The target is the 16S rRNA (guanine(966)-N(2))-methyltransferase RsmD from Bacillota.

Target sequence: MRVITGTARGRRLTTREGSETRPTPERVKEAIFSIIQFQVEGRRVLDAFAGSGQLGIEALSRGAAYADFLDSSKESVNVIQKNLEATGLAQRAAVHQTDALLFLQRKAIPYDLCFLDPPYRTGLLQQALPLCAAVMNPGGVIFCEHPDDETMPDCAGDFVKNRTYRYGKIMVTTFVHKDVSK

Starting minibinder: GRRYLMTLEIYSEDIDEIGEDSIPEYIIENYIPEEELSERMKKQAYEIADTFNTDPEYKNLRVTVELEDN

Computed backbone of the complex, before any changes:
């Protein structure tokens, strides 16, 4: 997989050990960034179940001001750090080996863009979403990647379901602040 | 005023070649007024279009960027 555009355009990203198991498909990444095509520059980003870091790294390459990358796996943290070094983006990033739910309960600095892509059918998405909503700026967007058999709630705190996009069996549901959604 | 329209079309991963009869599985559109599009954002939009329309790794993707009267 490659960085599509921005300062790291064309750089190849390393995937986790075992390679192709469960990175976000390129078509889904393109769809996510098309939804926010003109809304990335200057933003603070959370990649909460980061894996290889592809979503947060693309956001940084496109001009995001800062990105936090969370993963509980040491292998993933090592891959993310290697990818940040290879793309020259490490100075605007922090990588945390942590449980995302614990991290979000302690975080005080708000985000503008959040990517929630936990393992499917674990309940983690339903637990992370309200915690993520509590740390979002009102102008921000939360992206939830989930299978078609998991239903997203209508709201999470002050954030409300905005739109659901279907890419085969992969769904992307966006949440925006209730005052913006009108 | 004028606006930029950026359209992403996503075709089946199994497609060999996108032709006139091809039907995208997904279409995503974004608009921005011409005066709100920075030179950096404009460069990124055209880089995305160049990448998806010319690189074989993205054979199932097409991007257009159009400047439209509004």
């Amino acid at each position: 997989m490659r960085v599509i555009t921005g300062t790291a355009r064309g750089r190849r990203l390393t995937t986790r050990e075992g390679s192709e198991t469960r990175p976000t498909p390129e078509r889904v990444k393109e769809a996510i960034f098309s939804i926010i095509q003109f809304q990335v520059e200057g933003r603070r980003v959370l990649d909460a179940f980061a894996g290889s870091g592809q979503l947060g790294i693309e956001a940084l390459s496109r001009g995001a001001a800062y990105a936090d990358f969370l993963d509980s796996s040491k292998e993933s943290v090592n891959v993310i750090q290697k990818n940040l070094e290879a793309t020259g983006l490490a100075q605007r990033a922090a990588v945390h080996q942590t449980d995302a739910l614990l991290f979000l309960q302690r975080k005080a600095i708000p985000y503008d863009l959040c990517f929630l892509d936990p393992p499917y059918r674990t309940g983690l998405l339903q637990q992370a979403l309200p915690l993520c909503a509590a740390v979002m700026n009102p102008g921000g967007v939360i992206f939830c990647e989930h299978p078609d058999d998991e239903t997203m709630p209508d709201c999470a705190g002050d954030f409300v379901k905005n739109r659901t996009y279907r890419y085969g069996k992969i769904m992307v549901t966006t949440f925006v602040h209730k005052d913006v959604s009108k | 005023g004028r606006r930029y329209l950026m359209t992403l079309e996503i075709y089946s991963e199994d497609i060999d070649e996108i032709g006139e009869d091809s039907i995208p599985e997904y279409i995503i559109e974004n608009y921005i007024p011409e005066e709100e599009l920075s030179e950096r954002m404009k460069k990124q939009a055209y880089e995305i279009a160049d990448t998806f329309n010319t690189d074989p790794e993205y054979k199932n993707l097409r991007v257009t960027v159009e400047l439209e009267d509004n």

Every structure here, and every gain, loss or lack of change, is computed rather than measured.

Q: The binder's strand residue N30 hydrogen-bonds to the backbone of target S34 and rests against Q37 and F38. What does N30L do?

A: It is predicted to be strongly advantageous, and this design becomes the baseline. The binder shifts, setting L30 against target I35 and F38. Binder M6, L8 and I10 gain target I35, I32 and V28, respectively. This broader hydrophobic packing probably outweighs the hydrogen bonds lost.

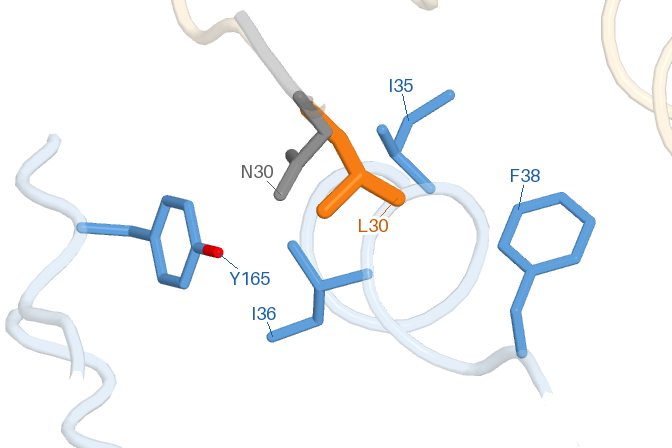
N30L, with the old binder laid onto the new pose: old side chain gray, new one orange, and target I35, I36, F38 and Y165 blue. Throughout, dashed lines are the polar contacts of just the one model drawn; the text counts only contacts that most of the models share.

Q: Binder Y26 contacts target Y167 and G168, loop residue E36 grazes target Q39, and helix residue M41 lies against target F38 and Q39. How do Y26E, E36P and M41E fare together?

A: The combination is predicted to be advantageous, and all three carry forward. E26 keeps target Y167, P36 has no lasting contact, and binder E41 retains methionine's partners while hydrogen-bonding to the backbone of target Q39. That bond or a stiffer loop may help, but their effects cannot be separated.

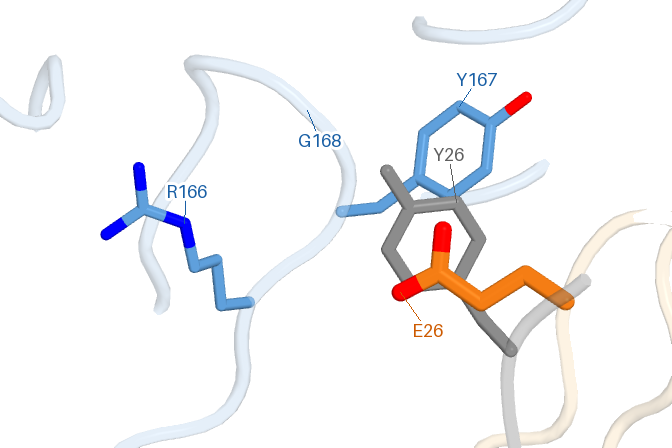
Y26E beside target R166, Y167 and G168.

Q: Y58, in a binder loop, hydrogen-bonds to target R22 and E30 and leans on R27. What follows from Y58E?

A: The replacement is predicted to be severely damaging. No reliable binding arrangement emerges. Glutamate might suit the arginines, but it lacks the ring's packing surface and may repel target E30.

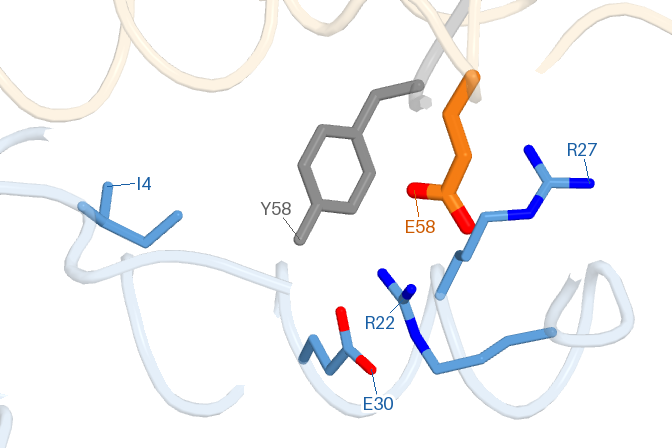
Y58E laid onto the earlier pose, with target I4, R22, R27 and E30.

Q: F52 on the binder's helix nestles against target I4, A31 and S34. What is the effect of F52R?

A: Arginine here is predicted to be highly damaging, leaving the binder's placement uncertain. A largely nonpolar patch probably accommodates an aromatic ring much better than a charge.

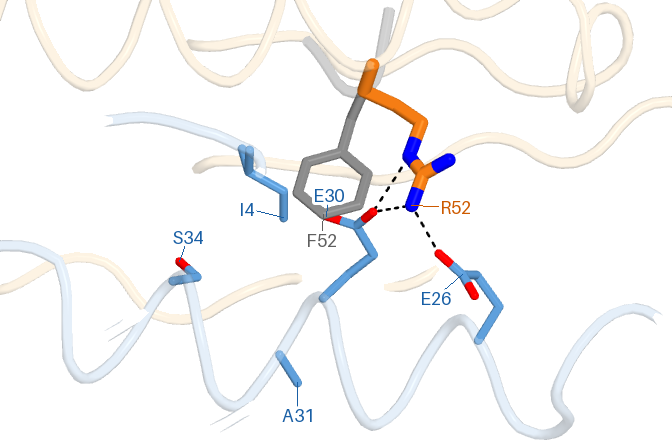
F52R among target I4, E30, A31 and S34.

Q: Binder E29 brushes target Y165, while E47 on the helix hydrogen-bonds to target T5 and forms a salt bridge with R9. Binder F52 covers target I4, A31 and S34. What about E29D, E47S and F52V?

A: Together they are predicted to be very damaging, and the complex is poorly defined. Every side chain gets shorter, so lost reach and a lost charge pair are plausible causes, with no single replacement to blame.

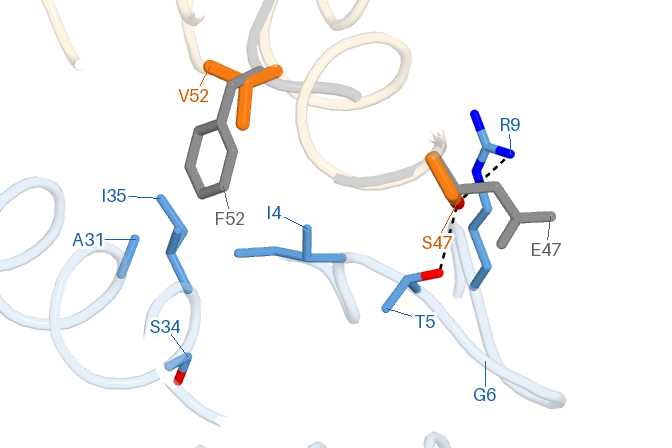
E47S and F52V with target I4, T5, R9, A31 and S34.

Q: On the binder's helix, E41 contacts target F38 and Q39, Q44 meets target T5, Q37, F38 and R62, and F52 meets target I4, A31 and S34. How do E41D, Q44K and F52M compare with the baseline?

A: This set is predicted to be strongly damaging. The binder moves, D41 and M52 only skim target Q39 and I4, and K44 sits near the positive target R62. Repulsion and thinner packing may both contribute.

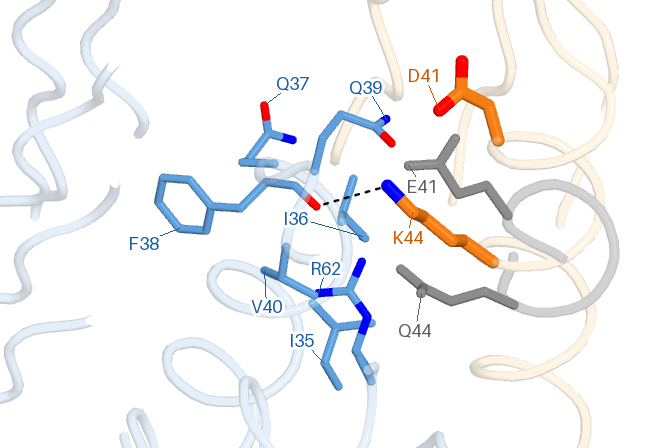
Q44K and E41D near target Q37, F38, Q39 and R62.

Q: Binder E47 hydrogen-bonds to target T5 and pairs with R9. What happens with E47R alone?

A: Reversing the charge is predicted to be severely damaging. The binder finds no convincing position, probably because attraction to target R9 turns into repulsion.

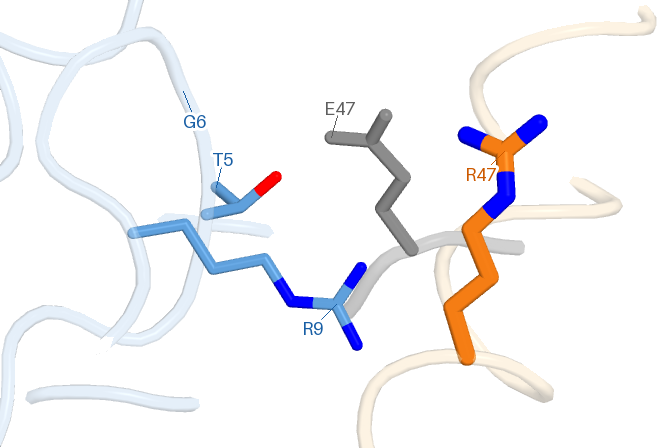
E47R beside target T5, G6 and R9.

Q: The binder's L30 now lies against target I35 and Y165. How does L30F fare?

A: It is predicted to be very damaging. F30 meets target K29, I32, F33 and I36 in a shifted arrangement, while binder M6 loses target I35 and F38, and binder L8 loses target A31. The bulky ring seems to gain its contacts at the expense of the other strand's fit.

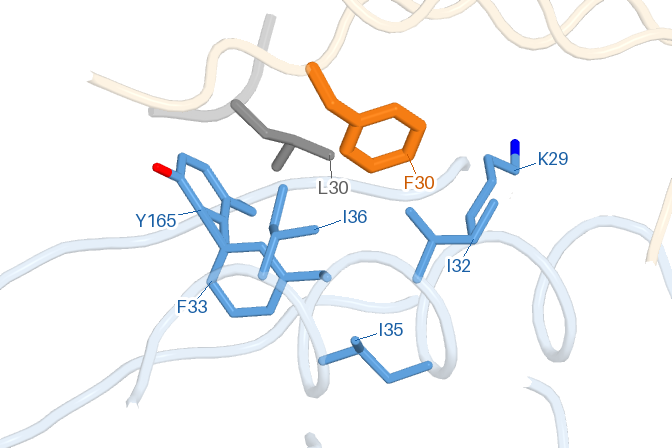
L30F with target K29, I32, F33, I35, I36 and Y165.

Q: Binder Q44 touches target T5, F38 and R62 and hydrogen-bonds to the backbone of Q37. What does Q44Y change?

A: Tyrosine is predicted to be tolerated, with essentially no net change, so the baseline keeps Q44. Y44 rests on target T5, G6 and R62. Ring packing may offset the lost hydrogen bond, though contacts elsewhere change too.

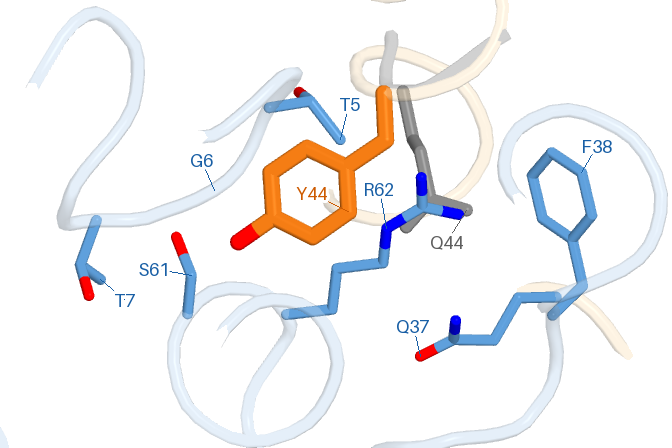
Q44Y among target T5, G6, Q37, F38 and R62.

Q: Binder L30 still touches target I35 and Y165, and helix residue D50 forms a salt bridge with target R9. What comes of L30N with D50E?

A: The pair is predicted to be advantageous and joins the baseline. N30 hydrogen-bonds to target Y165 and the backbone of I35, and touches I36. Binder E50 keeps the salt bridge. Asparagine now has different partners than at the start, which may explain why both removing and restoring it accompany gains, although the longer E50 could also be responsible.

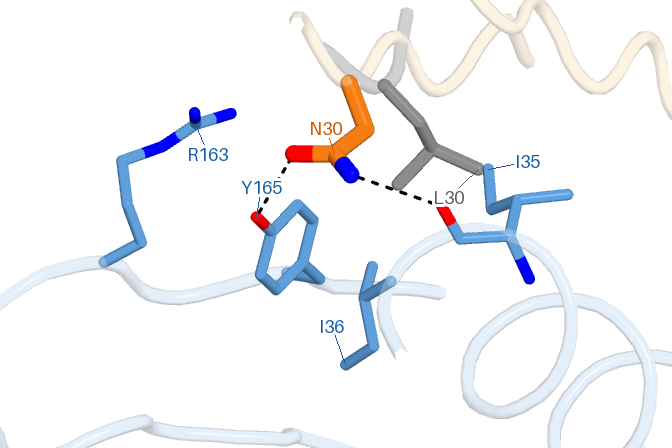
L30N beside target I35, I36, R163 and Y165.

Q: Binder E25 hydrogen-bonds to target Y167, and binder E41 to the backbone of target Q39 and V40, near the target's own E41. Binder E57, in a loop, engages target R22 and R27. What do E25H, E41D and E57P do?

A: These replacements are predicted to be highly damaging, with no dependable docking. Proline cannot form the salt bridge to target R22, and aspartate may fall short of the target backbone, but neither cause is isolated.

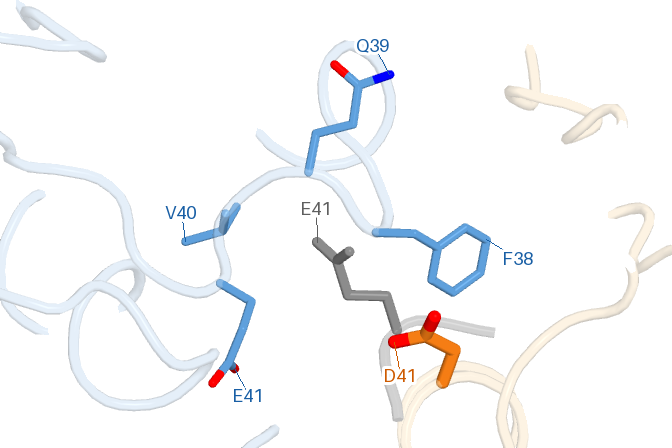
Binder E41D with target F38, Q39, V40 and E41.

Q: Binder strand residue L8 touches target A31, binder E41 bonds to target Q39 and V40, and binder F52 covers target I4, A31 and S34. What results from L8W, E41T and F52Y?

A: The trio is predicted to be strongly damaging, and where the binder sits is unclear. Two enlarged side chains may crowd the area around target A31, while threonine may miss glutamate's hydrogen bonds.

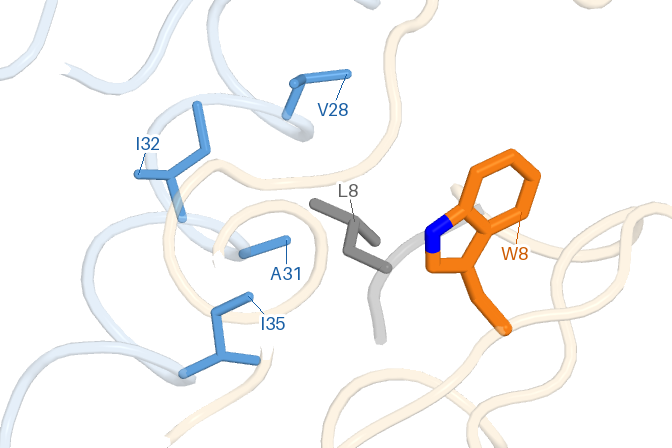
L8W laid onto the earlier pose, with target V28, A31, I32 and I35.

Q: In the binder's helix, A45 touches target F38, and E47 hydrogen-bonds to target T5 and R9. How does a design with A45V and E47D do?

A: The two are predicted to be very damaging. D47 forms a salt bridge with target R9 but loses T5, and V45 has no stable partner. Binder M6, L8 and I10 also lose hydrophobic contacts, suggesting that keeping the charge is not enough to preserve the fit.

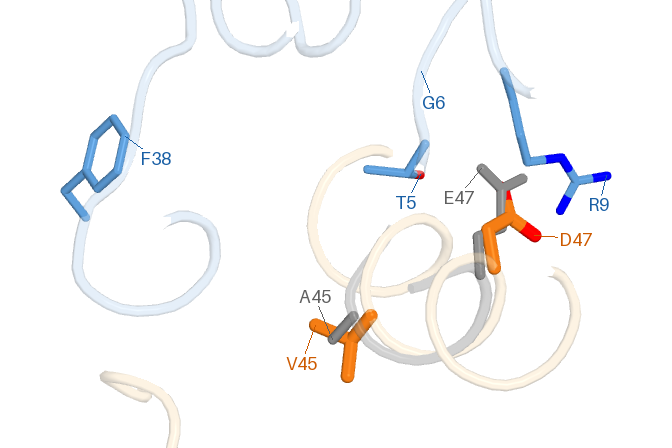
E47D and A45V near target T5, G6, R9 and F38.

Q: Binder L8 and I32 meet target A31 and F38, respectively, and binder F52 meets target I4, A31 and S34. What is expected of L8K, I32V and F52L?

A: This combination is predicted to be severely damaging and yields no trustworthy complex. Lysine may bury a charge, while the two smaller side chains probably fill the interface less well.

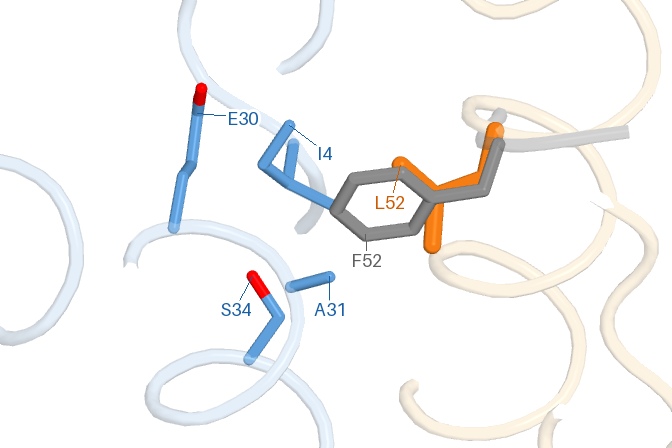
F52L laid onto the earlier pose, with target I4, E30, A31 and S34.

Q: Binder strand residue I10 lies against target V28 and Y167, and binder E47 bonds to target T5 and R9. What about I10V with E47Y?

A: Jointly they are predicted to be highly damaging, with the binding mode unresolved. Reduced packing and loss of the acid beside target R9 are both possible reasons.

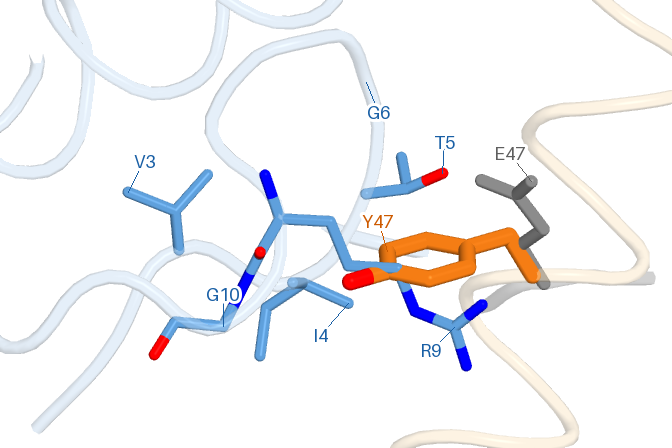
E47Y laid onto the earlier pose, with target I4, T5, G6 and R9.

The best design overall carries Y26E, E36P, M41E and D50E, with N30 restored. Together these are predicted to be strongly advantageous over the start.

Final sequence: GRRYLMTLEIYSEDIDEIGEDSIPEEIIENYIPEEPLSEREKKQAYEIAETFNTDPEYKNLRVTVELEDN

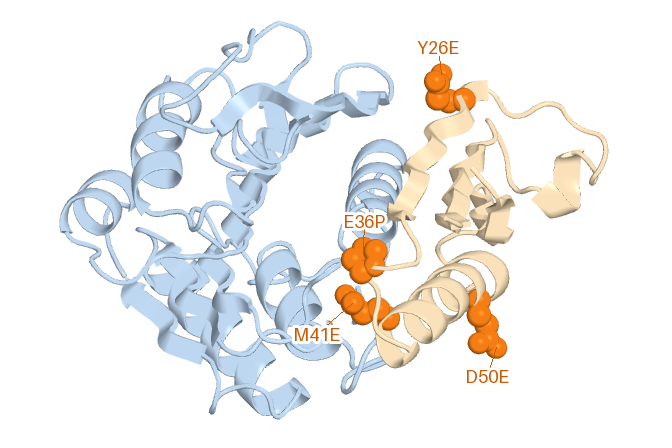
The final complex, with the target pale blue, the binder pale orange and side chains that differ from the start as orange spheres.

For this target, the predictions favor a closely fitted hydrophobic center. Binder M6, L8, I10, I28 and I32 cover target V28, A31, I32, I35 and F38, while binder I48 and F52 meet target I4 and S34. Phenylalanine is preferred at 52, although only arginine was tried there alone.

Around that center, they favor glutamates at binder 47 and 50 facing target R9, tyrosine at 58 bonding to target R22 and E30, and a glutamate at 41 reaching the target backbone. Binder position 44 accepts glutamine or tyrosine, and position 30 takes leucine or asparagine, apparently depending on its surroundings. They disfavor arginine at 47 or 52, glutamate at 58 and a bulky ring at 30.